The target was cytochrome c from Pseudomonadota.

Target sequence: MSRILRNTLLAITAANALAIAPLAVSHLDDKQMMQSYRQSYLALLGLNFGPMVAMVKGEIPWDQERLEAFAEDLDTLMDVDFLRGFPPGSERGTTRAKPEIWDNKDDFANKFADLQKAVESLEDAAETGDREAIAREVAATGDACKACHDDYKSKDYLY

Starting binder sequence: GLSKKEILKIAIKAIKTIIKILKKMDKKEEKSPDNSERAKRARRRIRKIIRKLKRILKRLKKELAAA

Predicted starting complex, target first:
């Protein structure tokens, strides 16, 4: 159980933490500022969502106060302009973002809006303390993440 | 694997990066000659988000110090 929890959290958010930190410092410039922005944003999403998934799966103990804090933080992150991290020219450099994003901006924005709606529902469910409702909304939020990743996230860095 | 301390450090670094970039955007917006109500609302929204992220950052730093 503890190895599974650790591996799940690492796979979602921290799998590349040690490798990312040195590379981020060595690659930061004006053109890579937006790559850093969106990579930092996605790391925060994973660090807040991952523990909620682990609680729903029974991989870590359910902690209602922590779950509500994670959900509130996710909702706050939905107010951040994520799409601003994808200006023209930022498809290059150290990134896992597929270049198709820049040719399909409306679809990409729609998928992010779907995520925003899913996170709003998840926060509402989290406030109720209803574990079954929370599990359903965690699954729906995960589906929204996957929908974007399937089309727009590379398996490996594309530079 | 990563300890709780290491995970908190990653989260703190990530949120500091976002706040830094949002502050740069706010400074660019402040220097803009556009004074429309839409532009004023956009600047207020950025500052509100920065304040919310700073509250999260403060909480994460307290958790790191306690870990």
């Amino acid at each position: 159980m503890s190895r599974i929890l650790r591996n799940t959290l690492l796979a979602i958010t921290a799998a590349n933490a040690l490798a990312i930190a040195p590379l981020a410092v060595s690659h930061l410039d004006d053109k890579q500022m937006m790559q850093s922005y969106r990579q930092s944003y996605l790391a925060l999403l994973g660090l807040n969502f991952g523990p909620m998934v682990a609680m729903v799966k029974g991989e870590i103990p359910w902690d209602q106060e922590r779950l509500e804090a994670f959900a509130e933080d996710l909702d706050t992150l939905m107010d951040v302009d994520f799409l601003r991290g994808f200006p023209p020219g930022s498809e290059r450099g150290t990134t896992r973002a597929k270049p198709e994003i820049w040719d399909n901006k409306d679809d990409f924005a729609n998928k992010f809006a779907d995520l925003q709606k899913a996170v709003e529902s998840l926060e509402d469910a989290a406030e109720t303390g209803d574990r079954e409702a929370i599990a359903r909304e965690v699954a729906a939020t995960g589906d929204a993440c996957k929908a974007c990743h399937d089309d727009y996230k590379s398996k490996d860095y594309l530079y | 694997g990563l300890s709780k301390k290491e995970i908190l450090k990653i989260a703190i670094k990530a949120i500091k990066t976002i706040i830094k970039i949002l502050k740069k955007m706010d400074k660019k917006e402040e220097k803009s000659p556009d004074n429309s109500e839409r532009a004023k609302r956009a600047r207020r929204r950025i500052r509100k988000i920065i304040r919310k992220l700073k509250r999260i950052l403060k909480r994460l730093k307290k958790e790191l110090a306690a870990a």

Every structure described here was predicted, and every statement about binding was inferred from those models, with nothing measured.

The first variant carried M25→W in the binder's first helix and gave a large predicted gain. Methionine had reached only the target's R84, whereas tryptophan also lay against M34 and Y37, probably because its broad ring could span the hydrophobic surface beside the arginine. Nearby, binder I18 met target Y37, binder I21 met M34, and binder E29 formed a salt bridge with R84. This variant became the parent sequence.

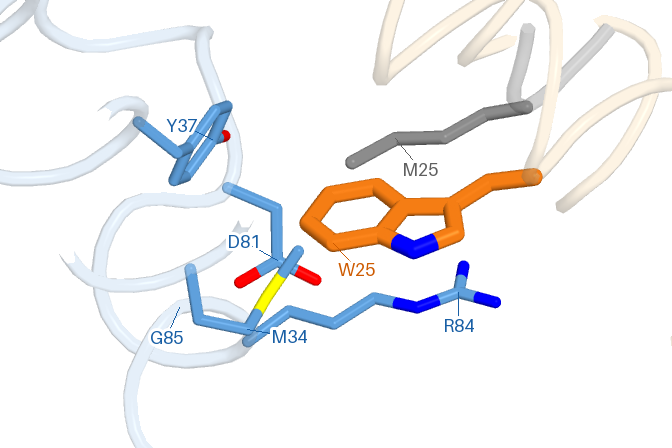
Binder M25→W beside target M34, Y37 and R84, with the old side chain in gray, the new one in orange and target residues in blue. Here and below, any dashes link polar atoms that lie close in one sampled model; the description keeps to bonds found in a majority of the models.

Pairing L22→K in the first helix with I56→D in the second made predicted affinity fall sharply. Binder L22 had only grazed target Y37, while I56 had rested against D73 and T76, and the variant could not be placed reliably on the target. An aspartate facing D73 might have been repelled, but the lysine could also have contributed.

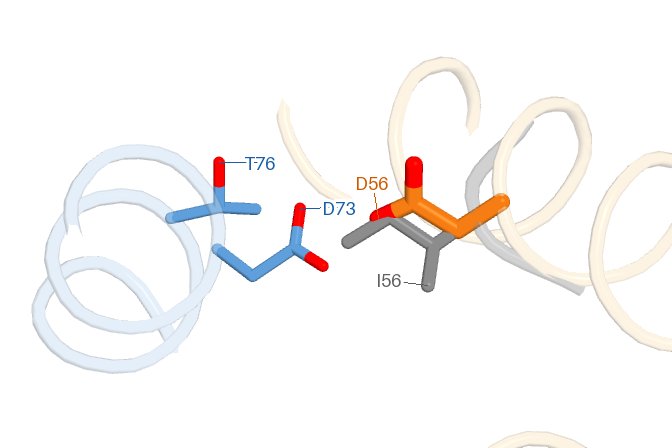
Binder I56→D near target D73 and T76, with the variant superimposed on the parent's pose.

I56→Y, made alone, produced a large predicted loss, again without a trustworthy binding mode. Tyrosine adds no charge, so repulsion could not explain every failure at this position. The spot beside target D73 and T76 seemed to suit a compact aliphatic side chain better than a bulky ring.

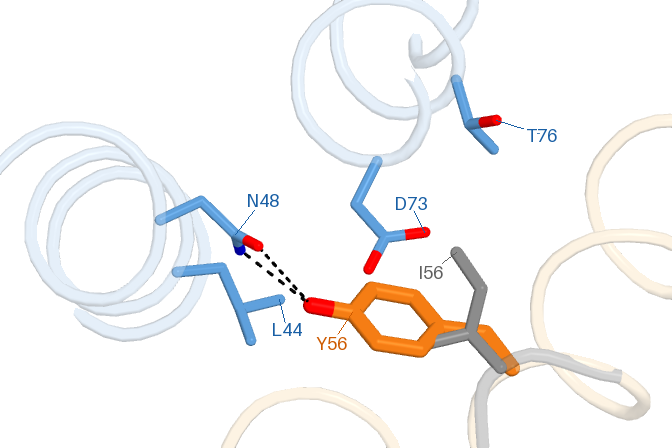
Binder I56→Y with target L44, N48, D73 and T76.

With W25→R, predicted affinity dropped steeply. The tryptophan had covered target M34, Y37 and R84, and with arginine no dependable complex emerged. The substitution removed the ring and would have brought a positive charge up to R84, a plausible source of repulsion.

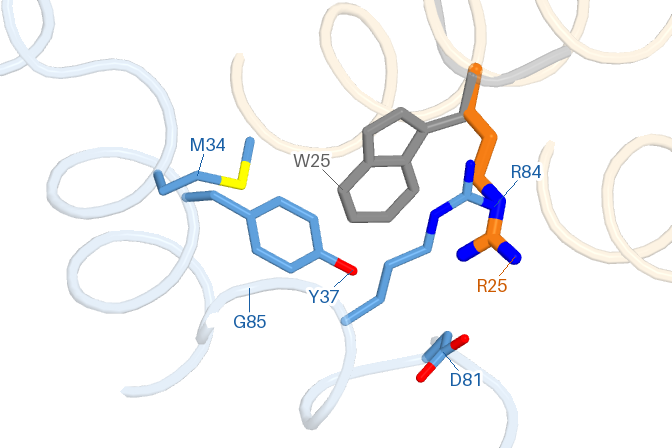
Binder W25→R near target M34, Y37 and R84, with the variant overlaid on the parent's pose.

The charge reversal E29→K, further along the first helix, caused a large predicted loss. Glutamate had formed a salt bridge with target R84, but lysine made only glancing contact with it, and binder I21 lost touch with target M34. As at position 25, a new positive charge appeared unwelcome near R84.

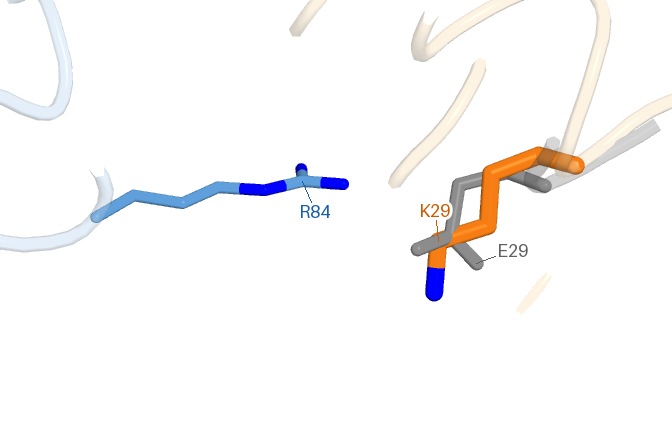
Binder E29→K beside target R84.

The next variant combined A11→V in the first helix with K52→H in the second, and its predicted affinity fell a long way. Binder A11 had just brushed target L44 and L47, while K52 had lain against T76 and paired with D79. The variant had no reliable placement. Histidine, shorter and mostly neutral, would be a poor replacement in that salt bridge, though its effect could not be separated from the valine's.

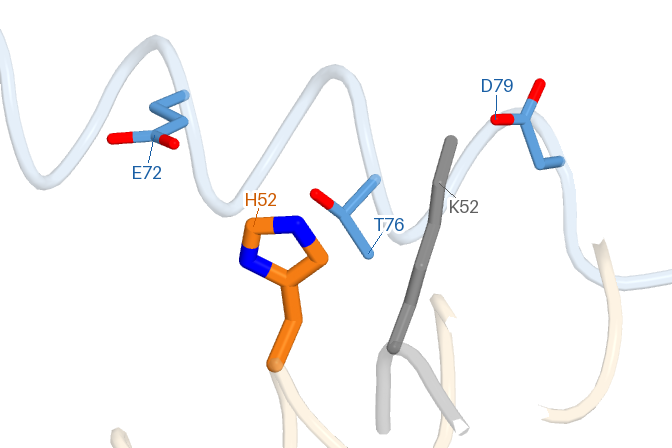
Binder K52→H with target E72, T76 and D79.

A11→M on its own brought a large predicted gain. Where alanine had scarcely reached target L44 and L47, methionine settled against both. Its long, flexible, nonpolar side chain presumably filled a gap over the two leucines. The substitution joined W25 in the parent sequence.

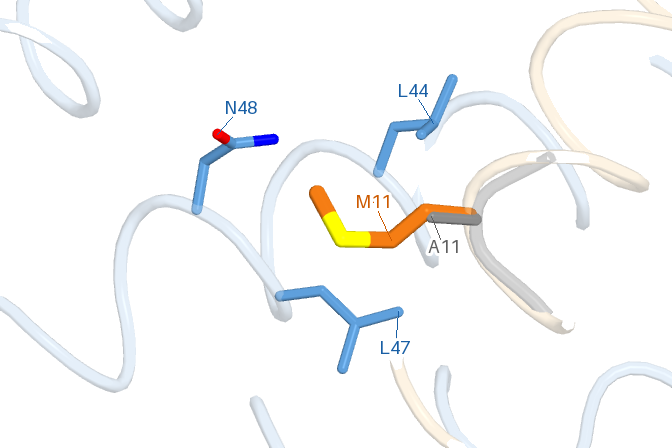
Binder A11→M with target L44, L47 and N48.

Introducing I15→Y together with W25→D left predicted affinity about the same. Tyrosine kept the isoleucine's contact with target L44. Aspartate gave up target M34 and Y37 but formed a salt bridge with R84, while binder E29 lost its own. Binder L22 moved against target Y37, and binder I21 left M34. An acid at position 25 may therefore offer another way to engage R84, although the tyrosine could have offset a cost. Neither substitution was kept.

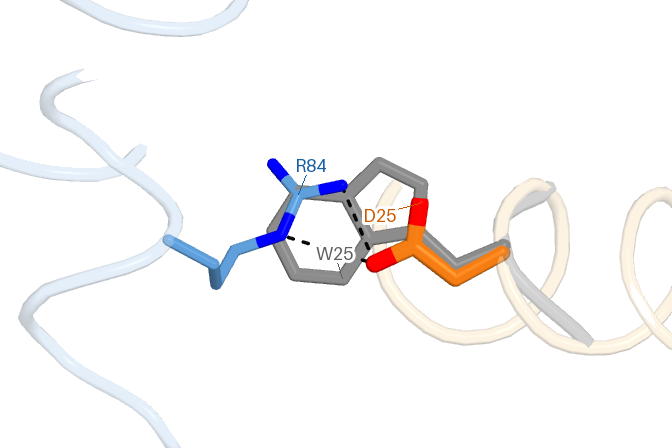
Binder W25→D beside target R84, with the parent overlaid on the variant's pose.

Two adjacent substitutions in the first helix, I21→V and L22→N, raised predicted affinity. Valine retained the isoleucine's contacts with target M33, M34 and Y37, and asparagine made a hydrogen bond to Y37, which leucine had hardly reached. Binder I18 also met target V80, although binder K28 came close to the like charge of R84. The hydrogen bond was an attractive explanation, but neither substitution was tested alone. Both entered the parent sequence.

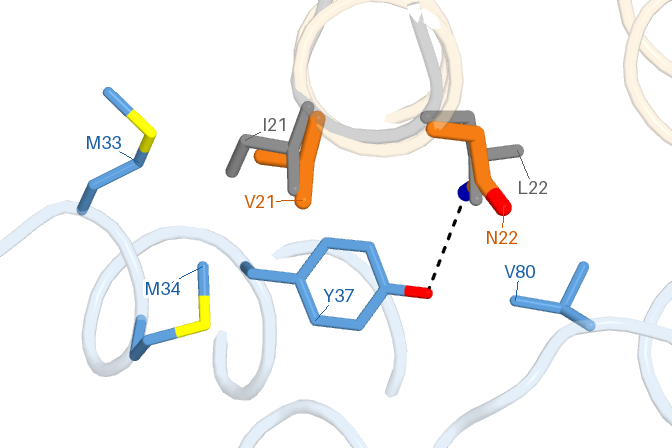
Binder I21→V and L22→N with target M33, M34, Y37 and V80.

The conservative substitution K13→R in the first helix made no real difference to predicted affinity. Both side chains merely skimmed target S26, so arginine apparently found nothing more to engage. The parent sequence stayed as it was.

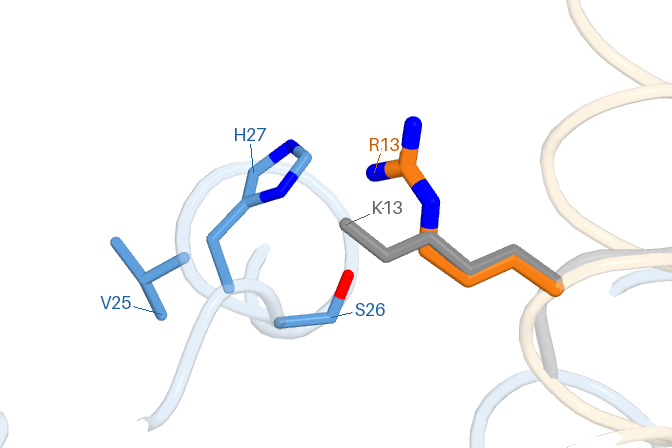
Binder K13→R near target V25, S26 and H27.

R59→Y, in the second helix, led to a large predicted loss. Arginine had formed a salt bridge with target D73, whereas tyrosine lay against target L5 and L9 in a shifted pose. Binder N22 gained a hydrogen bond to target R84, but binder W25 came away from M34 and Y37, and binder I18 from V80. The salt bridge had probably helped hold the binder in register, since contacts far from the substitution were disturbed.

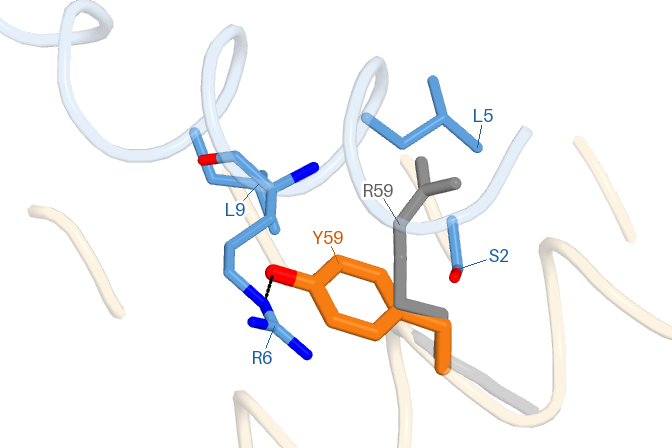
Binder R59→Y with target S2, L5, R6 and L9, the parent being superimposed on the variant's pose.

Predicted affinity after T17→I, in the middle of the first helix, was essentially unchanged. Threonine had sat against target S36 and S40, and isoleucine kept S40 while exchanging S36 for L28. The more hydrophobic side chain offered no evident advantage, and threonine remained.

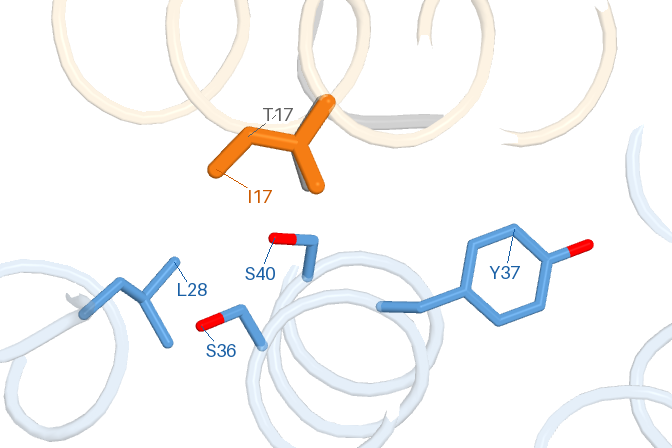
Binder T17→I with target L28, S36, Y37 and S40.

Shortening the next residue with I18→V also left predicted affinity level. Valine still touched target Y37, S40 and Y41 but no longer reached V80, and binder M11 lost contact with target L44. These losses seemed tolerable while the main contacts of position 18 survived. The parent sequence kept isoleucine.

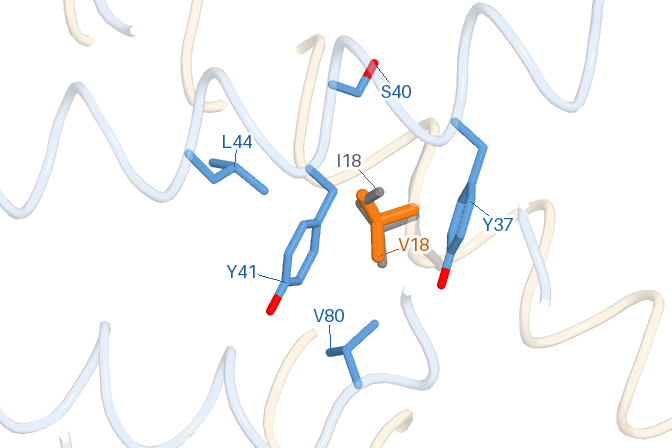
Binder I18→V with target Y37, S40, Y41, L44 and V80.

A variant with both A14→P and T17→V showed a predicted loss. Proline touched target S40 and L44 as alanine had, valine kept S40 but lost S36, and binder K4 picked up target R66. These small differences explained little. Proline lacks the backbone amide hydrogen that a helix needs, and isoleucine at position 17 had lost S36 without penalty, so proline was the likelier cause, though it was not isolated.

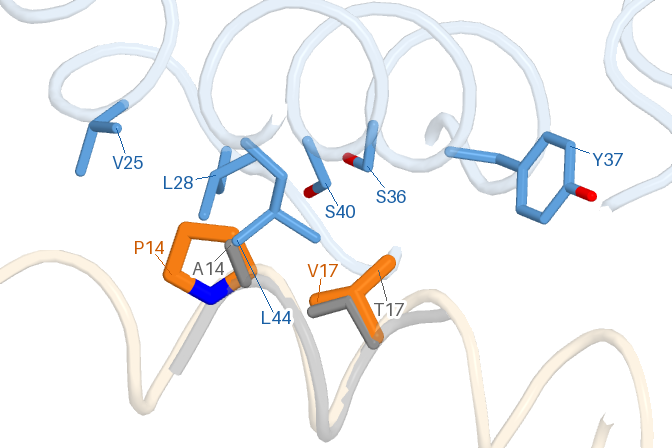
Binder A14→P and T17→V with target L28, S36, S40 and L44.

In the second helix, L53→M gave neither a predicted gain nor a loss. Methionine added target L77 to the leucine's contact with V80, while the hydrogen bond from binder N22 to target Y37 disappeared. The two effects may have cancelled, and leucine was retained.

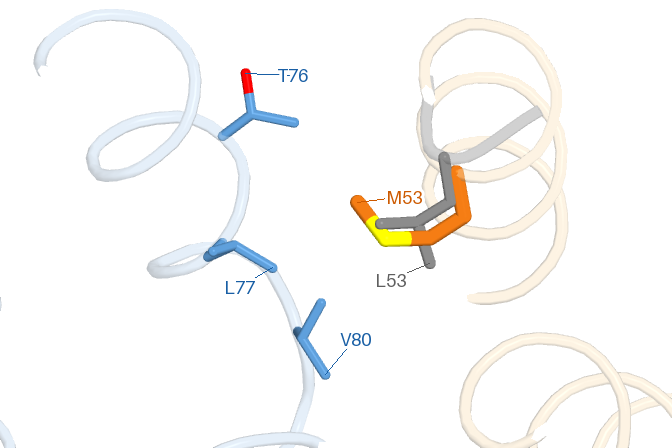
Binder L53→M with target T76, L77 and V80.

When K13→S was tried, predicted affinity held steady. Lysine's faint contact with target S26 gave way to no consistent contact at all. Together with the arginine variant, this suggested that position 13 contributed little, and the substitution was not adopted.

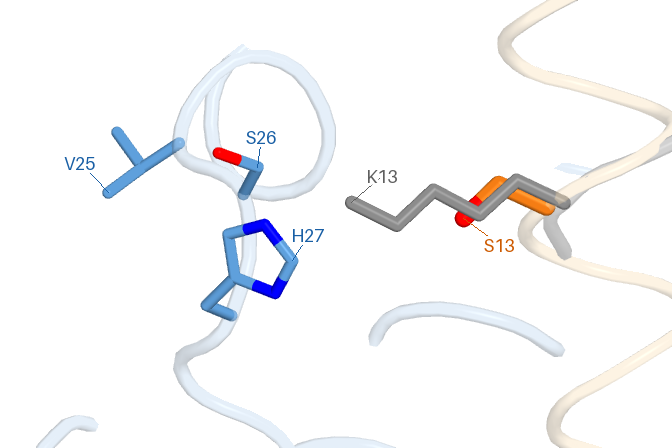
Binder K13→S near target V25, S26 and H27.

T17→W placed a much larger side chain in the first helix, and predicted affinity stayed about where it was. In place of threonine's contacts with target S36 and S40, tryptophan spread over L28, D29, D30, M33, S36 and Y37 and hydrogen-bonded to the M33 backbone. Binder L2 and I10 also met target P22, and binder K13 bonded to the backbone of target V25. The contacts did not explain why so much added surface brought no benefit. Threonine stayed in the parent sequence.

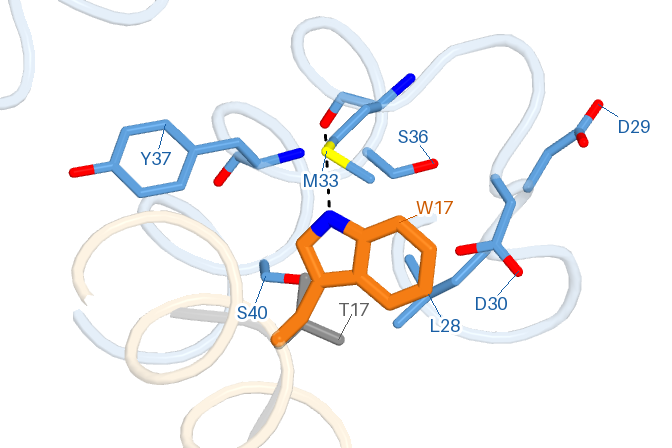
Binder T17→W with target L28, D29, D30, M33, S36, Y37 and S40.

K20→T, a turn further along, had no appreciable effect on predicted affinity and was not carried forward. Lysine had formed a salt bridge with target D30, and threonine made no lasting contact. That bridge, to a loop residue, was apparently dispensable, perhaps because it was flexible and exposed to solvent.

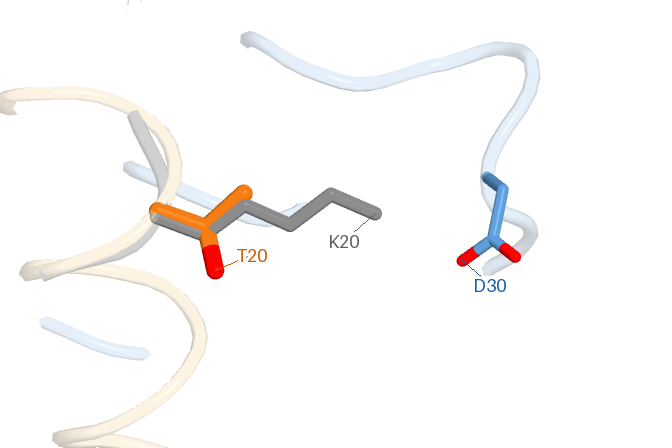
Binder K20→T near target D30.

The best design overall carried A11→M, I21→V, L22→N and M25→W. It had a confidently modelled interface and showed a large predicted gain over the starting binder.

Final binder sequence: GLSKKEILKIMIKAIKTIIKVNKKWDKKEEKSPDNSERAKRARRRIRKIIRKLKRILKRLKKELAAA

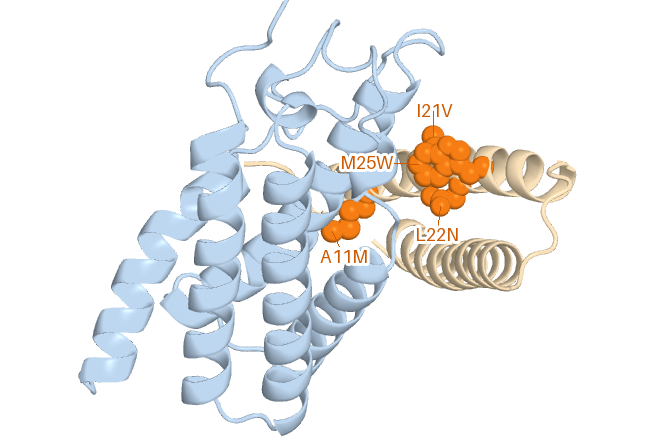
The whole final complex, with the target in pale blue, the binder in pale orange and side chains that differ from the start as orange spheres.

Taken together, the predictions favored a largely hydrophobic face on the binder's first helix, laid along the target from M33 to L47. The clearest gains came from side chains that extended existing contacts: methionine at binder position 11 over target L44 and L47, and tryptophan at position 25 across M34, Y37 and R84. Between them, the models favored keeping alanine at 14 and nonpolar residues at 15, 18 and 21, with valine sufficient at the latter two. Asparagine at 22, tested alongside V21, provided a polar partner for target Y37.

The predictions also favored matching charges around that face. Target R84 was suited by glutamate at binder position 29 and, in one paired variant, by aspartate at 25. On the second helix, the preferred arrangement was R59 opposite target D73 and the compact I56 against D73 and T76, probably supported by K52 opposite D79. The changes to avoid were a positive charge at 25 or 29, a bulky ring at 56, loss of the arginine at 59, and probably an acid at 56 or proline at 14. Binder positions 13, 17 and 20 tolerated varied side chains, and adding contacts at 17 did not by itself raise predicted affinity.